Scientist: The target is S-adenosylmethionine decarboxylase proenzyme from Chlamydiota.

Target sequence: MEIENINKKNKEILSYDFFGKHLLANYIDCSFEALIDFKKLEEVIKKGCIAAKATVLDYKSQIFQPNNGFSMIVLLSESHASIHTYPEHKSCFIDFFTCGTTCQPQNFNDILQNFLKPKVIKQKIFLRENQIEEEHFQRK

Starting minibinder: QKFHSEYLDELAKDDPELRALLAEWDRLRGKLMKQYAEGGPKSVKNSLLDKAFVVNNKIIDRVRKLNQ

The predicted pose of the binder on its target:
């Protein structure tokens, strides 16, 4: 009774706790004015994380001269987010990584798109997990 | 419904201020997520997001103080 029930409970916990979604996005031909509105951009990034069901624990941001590039790294209780902007190219690079099953990276995208107004987005979402199938190496 | 991490729960065990912030956080996040799930009006989602943003900033400030 005791050992078998404990093992079943542990399996359920482990199967749901070790999974992540990693959004990588390039925003192309953004609003120049939005890219250099650093105070609002910082606010929008935090709100994007909240909309994606993440909680912000801390952050660091920096503005780089001479082109007013903005970099921000956000520590989430679930993982991280980041942005690096290139106003001279009207572009930015975005990372949004979350652990667990509840976070919604598309909501992050929607908040940022409404502010940055990119004409083109190149993006991928990667599932990050350590479940191993028997043939993923050389043995099939 | 609980919308914060075990890390924040552990920090809040002995900190009534953080516990109160997490309770308000859970309340606002629950309302916000319901609006996203139902396709609610953009104005309502934005209002809830603004309120959640304010509470999250207070959580950041409190966590920074507790880790000093």
């Amino acid at each position: 009774m005791e050992i078998e029930n404990i093992n079943k409970k542990n399996k359920e916990i482990l199967s749901y706790d070790f999974f992540g979604k990693h959004l990588l996005a390039n925003y192309i031909d953004c609003s120049f004015e939005a890219l250099i509105d650093f105070k609002k951009l910082e606010e929008v990034i935090k709100k994007g994380c909240i909309a994606a069901k993440a909680t912000v624990l801390d952050y660091k941001s920096q503005i780089f001269q001479p082109n007013n590039g903005f970099s921000m790294i956000v520590l989430l209780s679930e993982s991280h987010a980041s942005i690096h902007t290139y106003p001279e190219h009207k572009s930015c690079f975005i990372d949004f990584f979350t652990c667990g099953t509840t976070c919604q990276p598309q909501n992050f995208n929607d908040i940022l798109q409404n502010f940055l107004k990119p004409k083109v987005i190149k993006q991928k979402i990667f599932l990050r997990e350590n479940q191993i199938e028997e043939e993923h190496f050389q043995r099939k | 419904q609980k919308f914060h991490s075990e890390y924040l729960d552990e920090l809040a065990k002995d900190d009534p201020e953080l516990r109160a912030l997490l309770a308000e956080w859970d309340r606002l996040r629950g309302k916000l997520m319901k609006q996203y799930a139902e396709g609610g009006p953009k104005s309502v989602k934005n209002s809830l997001l603004d309120k959640a943003f304010v509470v999250n900033n207070k959580i950041i400030d409190r966590v920074r103080k507790l880790n000093q």

All structures here are predicted, and every binding outcome is computed from them rather than measured.

Is the binder change F53V a help, a hindrance, or neither?

Colleague: A predicted help, so it is kept. On the binder's third helix, phenylalanine lay against target E43, K46 and K47. Valine touches K47 and I50, and binder A52 also reaches I50, though several hydrogen bonds to target T55 disappear. The smaller side chain may let the helices sit closer.

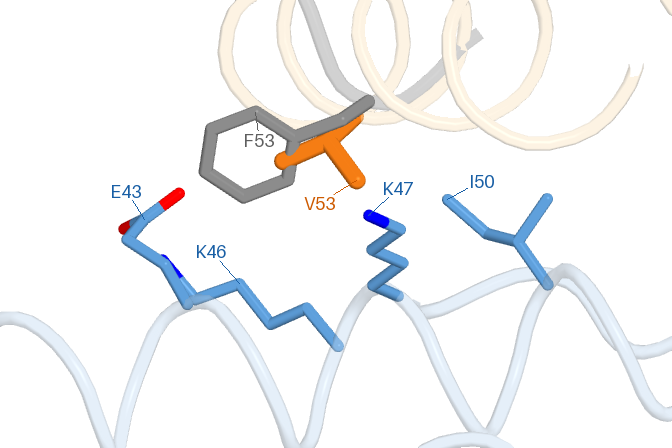
F53V beside target E43, K46, K47 and I50, with the old side chain gray, the new one orange and target residues blue. The close-ups each come from a single predicted structure, whose polar contacts are dashed; the discussion ignores those that don't recur across predictions.

Scientist: Is W25Y+M33F+N57D better, worse, or the same as the best design so far?

Colleague: Better in the prediction, and all three stay. On the second helix, tryptophan rested on target I50 and T55; tyrosine keeps the T55 contact and hydrogen-bonds to T55 and the A54 backbone. F33 covers target A51 and K53, where methionine had no stable contact. Binder D57 replaces hydrogen bonds to target E43 and K46 with a salt bridge to K46, despite E43's like charge nearby. The credit cannot be divided.

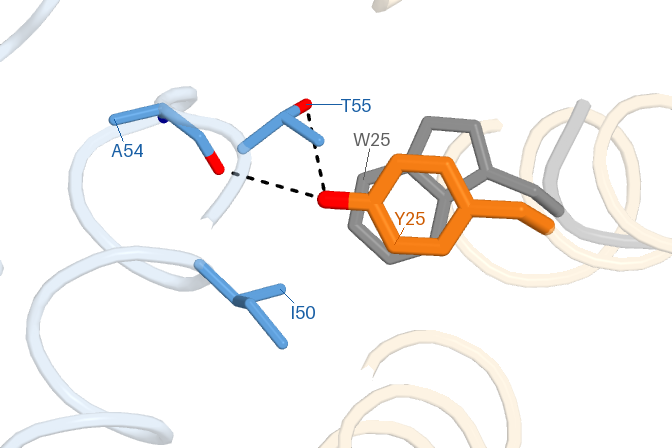
W25Y with target I50, A54 and T55.

Scientist: Does L8Y+F33M+D57W push affinity up or down?

Colleague: Predicted affinity goes sharply down, and the binder shifts. Y8 still meets target L57, as leucine did, but M33 gives up the contacts with target A51 and K53. W57 leans on target K46 and Y59 without the salt bridge, and binder Y25 loses its hydrogen bonds. Any of the three could contribute.

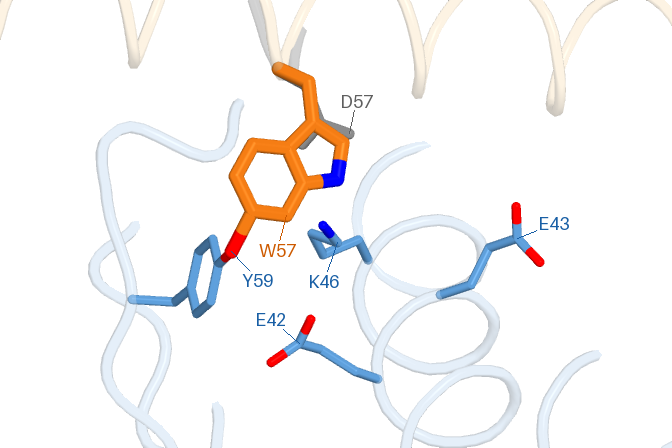
D57W with target E42, E43, K46 and Y59.

Scientist: Does D57L alone reduce the binder's hold?

Colleague: Yes, the modelled hold is greatly reduced. Leucine touches target K46 but cannot pair with its charge, although it avoids any repulsion from E43. I infer that this lysine favors a polar partner over a greasy one.

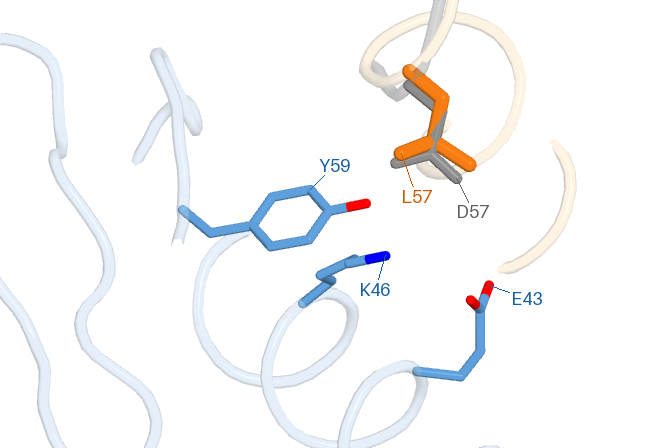
D57L with target E43, K46 and Y59.

Scientist: Claim: L8Q binds better than the best design so far. Agree or disagree?

Colleague: Disagree; it is expected to bind far worse. Leucine on the first helix sat against target L57. With glutamine, the binder docks differently and the residue only grazes target H22 and D95. That leucine pairing probably helps position the binder.

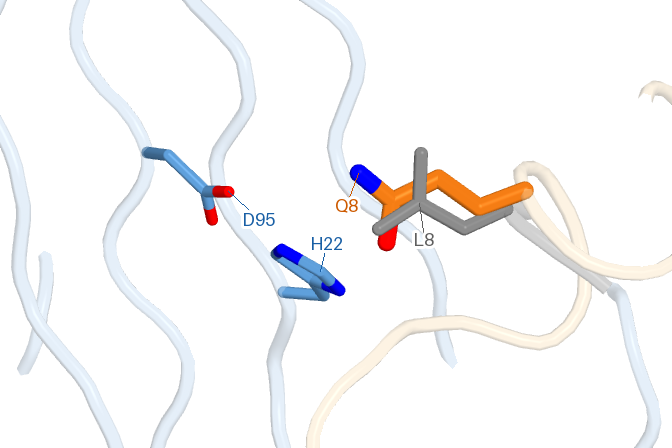
L8Q with target H22 and D95, the earlier binder overlaid on the variant's pose.

Scientist: After R29M+A52L, does the binder bind more or less avidly?

Colleague: More avidly, the prediction says, so both are carried forward. Arginine hydrogen-bonded to the backbone of target K53; methionine lies against I50 and K53. L52 touches I50, as alanine did, with a larger nonpolar surface. Binder S5 gains hydrogen bonds to target T55 and S77, while binder Y25 loses its bond to A54 and binder V53 leaves I50. Better burial of I50 may explain the gain, but neither change is isolated.

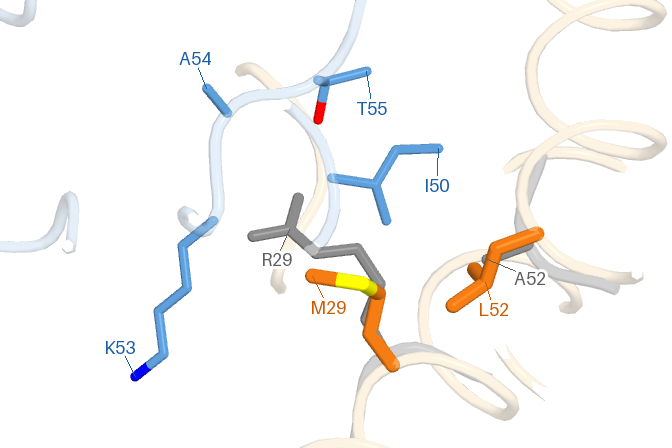
R29M+A52L with target I50, K53, A54 and T55.

Scientist: What is your verdict on F3V?

Colleague: A hindrance to predicted binding. In the binder's opening loop, phenylalanine only brushed target K53 and T55. Valine makes a backbone hydrogen bond to T55, but binder S5 loses its bonds to T55 and S77, apparently a poor trade.

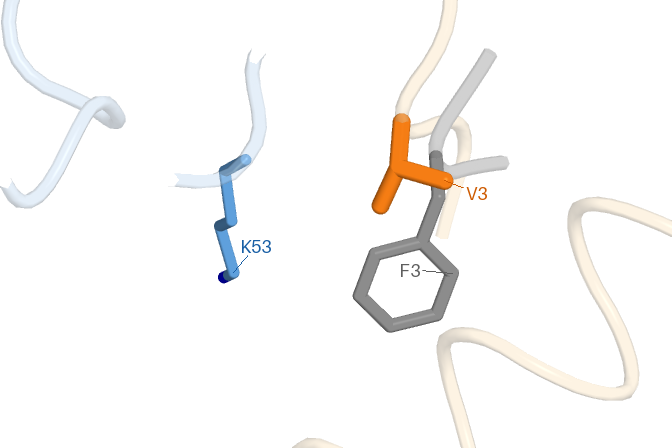
F3V with target K53.

Scientist: How does Y7V+V53Y compare with the best design so far?

Colleague: Far worse as computed, with no reliable placement on the target. Binder Y7 rested on target L57, and binder V53 on K46 and K47. Valine may be too short for the first job, or tyrosine too bulky for the second.

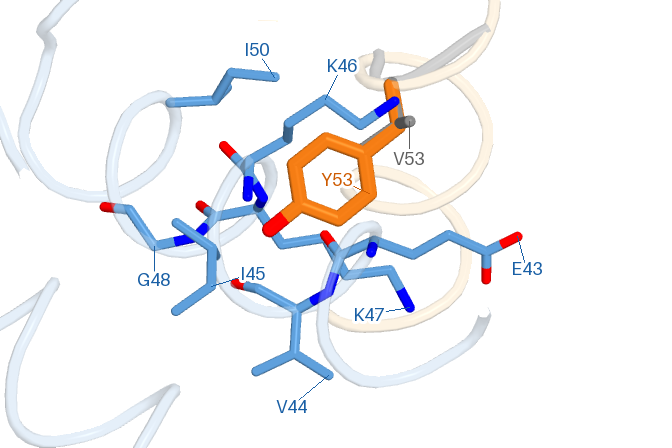
V53Y overlaid on the earlier pose, with target E43 through G48 and I50.

Scientist: Which way does S5Q+L49E+R64K move affinity?

Colleague: Steeply down in the model, which cannot settle on a pose. Binder S5 bonded to target T55 and S77, L49 covered K47, I50 and A51, and R64 paired with D58. Lysine keeps R64's charge, whereas glutamate brings charge to a largely nonpolar patch. That makes L49E a suspect, though only a suspect.

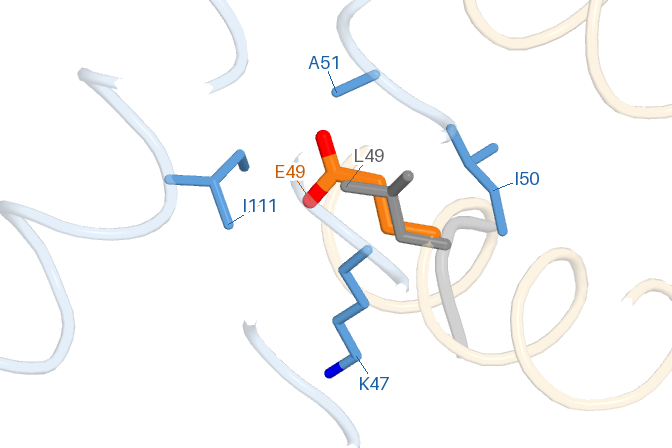
L49E overlaid on the earlier pose, with target K47, I50, A51 and I111.

Scientist: Does F33L+L49V+D57Q loosen the hold?

Colleague: Yes, the predicted hold is much weaker, and the docking is uncertain. Two side chains around target A51 shrink, and the charge facing target K46 goes. These losses may add up.

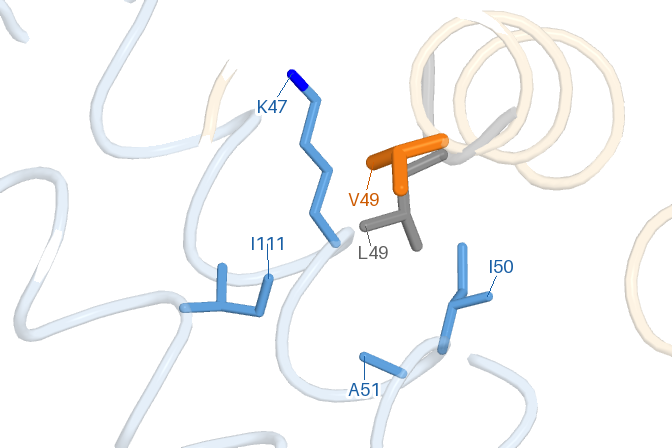
L49V overlaid on the earlier pose, with target K47, I50, A51 and I111.

Scientist: Claim: Y36R+D57P+R64A makes a better binder. Do you agree?

Colleague: No; it is predicted to be far worse, with no trustworthy pose. The changes remove the ring against target N107 and the salt bridges to K46 and D58. Proline could also distort the third helix.

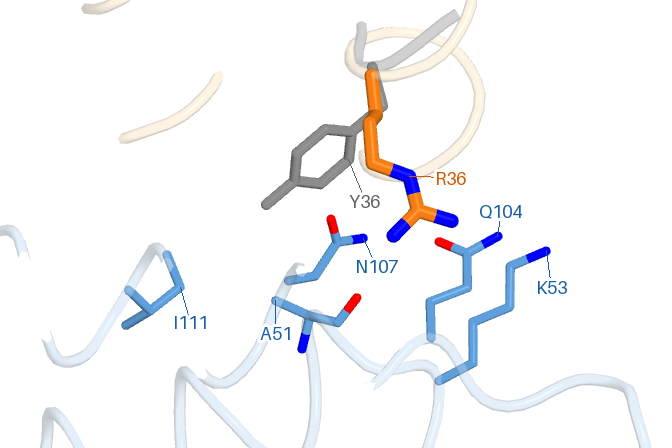
Y36R overlaid on the earlier pose, with target A51, K53, Q104, N107 and I111.

Scientist: Is binding more or less avid after H4F+S5K+Y25P?

Colleague: Much less avid, by prediction, and no clear docking emerges. Binder H4 hardly touched target T55, but S5 and Y25 both hydrogen-bonded to it. Lysine and proline lack their hydroxyl groups, and proline may disrupt the second helix.

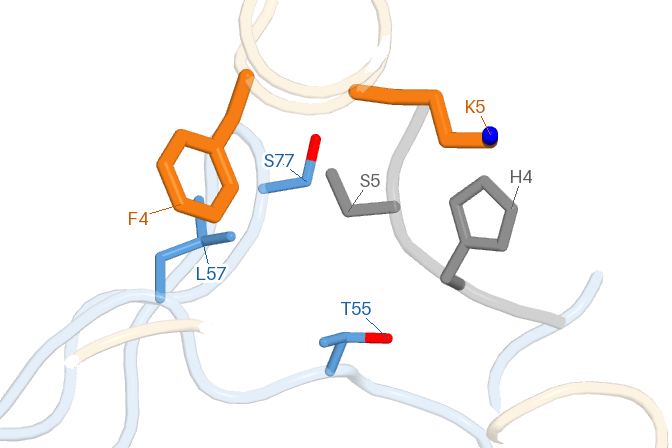
H4F+S5K overlaid on the earlier pose, with target T55, L57 and S77.

Scientist: Would L8I+Y36R+N56Y help or hinder?

Colleague: It hinders modelled binding badly, leaving the pose unresolved. Binder L8 met target L57, Y36 met N107, and N56 nestled against I50 and V56, hydrogen-bonding to the V56 backbone. Tyrosine may not fit that last spot, but its effect cannot be separated from the others.

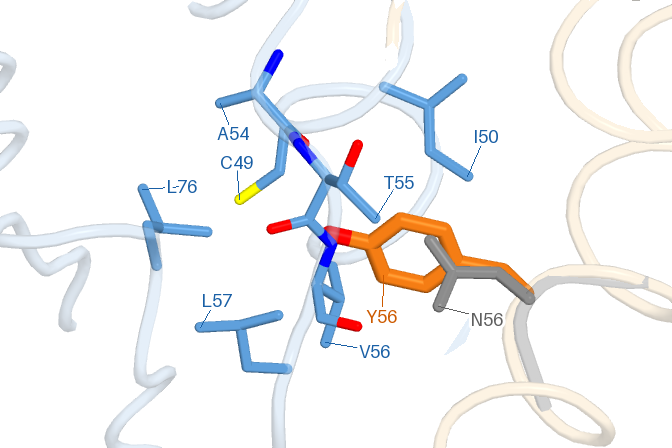
N56Y overlaid on the earlier pose, with target C49, I50, A54, T55, V56, L57 and L76.

Scientist: Is F3T+F33S better, worse, or the same?

Colleague: Worse, as computed. Like valine earlier, T3 gains a backbone bond to target T55 while binder S5 loses its own. S33 scarcely reaches target K53, where phenylalanine covered both A51 and K53. Both changes plausibly cost something.

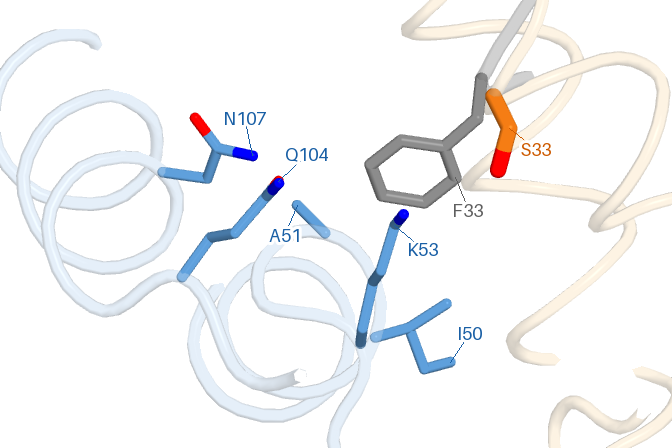
F33S with target I50, A51, K53, Q104 and N107.

Scientist: Does F3N+F33Y+Y36L raise or lower affinity?

Colleague: It lowers predicted affinity a great deal. Y33 keeps the ring's contacts and adds hydrogen bonds to target N107 and the A51 backbone, but L36 nearly loses N107. N3 takes over the T55 backbone bond from S5. Binder M29 and L49 leave target I50, and binder D50 nears the like-charged E43. The added bonds apparently cannot compensate.

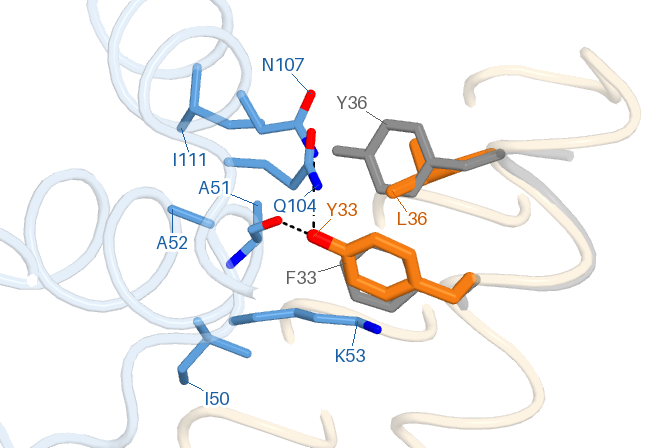
F33Y+Y36L with target I50, A51, A52, K53, Q104, N107 and I111.

Scientist: Does H4Q+Y25K+V53F weaken the hold?

Colleague: Yes, the expected hold drops greatly. Q4 only skims target S77 and E78, much as histidine skimmed T55, and K25 keeps tyrosine's contacts with T55. Binder F53 reaches target E43 as well as K46 and K47, but binder S5 loses both hydrogen bonds and M29 leaves target I50. Bulk at binder position 53 may be unfavorable, as the first step suggested, though it is not isolated here.

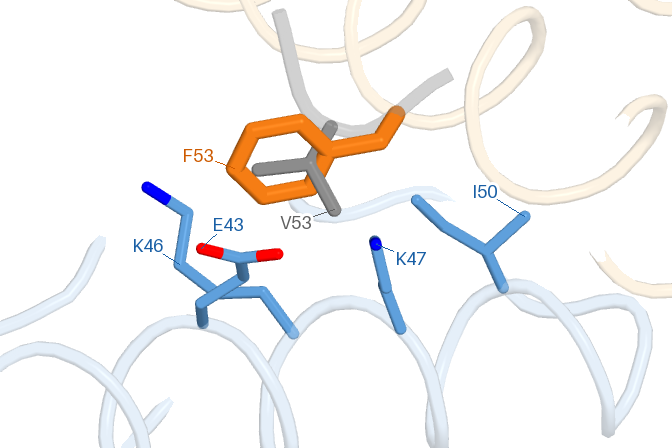
V53F with target E43, K46, K47 and I50.

Scientist: Which design is best overall?

Colleague: The one carrying W25Y+R29M+M33F+A52L+F53V+N57D. It is predicted to bind far better than the start, with a confidently modelled interface.

Its sequence: QKFHSEYLDELAKDDPELRALLAEYDRLMGKLFKQYAEGGPKSVKNSLLDKLVVVNDKIIDRVRKLNQ

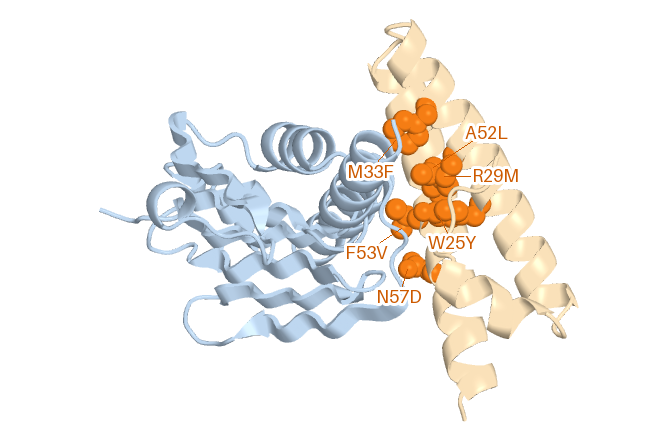
The whole final complex, with the target pale blue, the binder pale orange and side chains that differ from the start as orange spheres.

Scientist: What does this target want from a binder?

Colleague: The predictions favor nonpolar cover over target I50, A51 and K53, supplied by binder M29, F33, L49 and L52, with a compact V53 against target K46 and K47. Binder Y7, L8 and I60 gather around target L57, and Y36 rests on N107.

Around that cover, they favor matched polar groups. Binder S5 and Y25 hydrogen-bond to target T55, and N56 to the backbone of target V56. Binder D57, D50 and R64 pair with target K46, K47 and D58, respectively.

Single changes argue most directly against leucine at binder position 57, glutamine at 8, phenylalanine at 53 and valine at 3, where the loop's bonding shifts away from S5. Helical prolines, charge at 49, bulk at 56 and smaller residues at 33 also look unfavorable, but that evidence comes only from combined changes.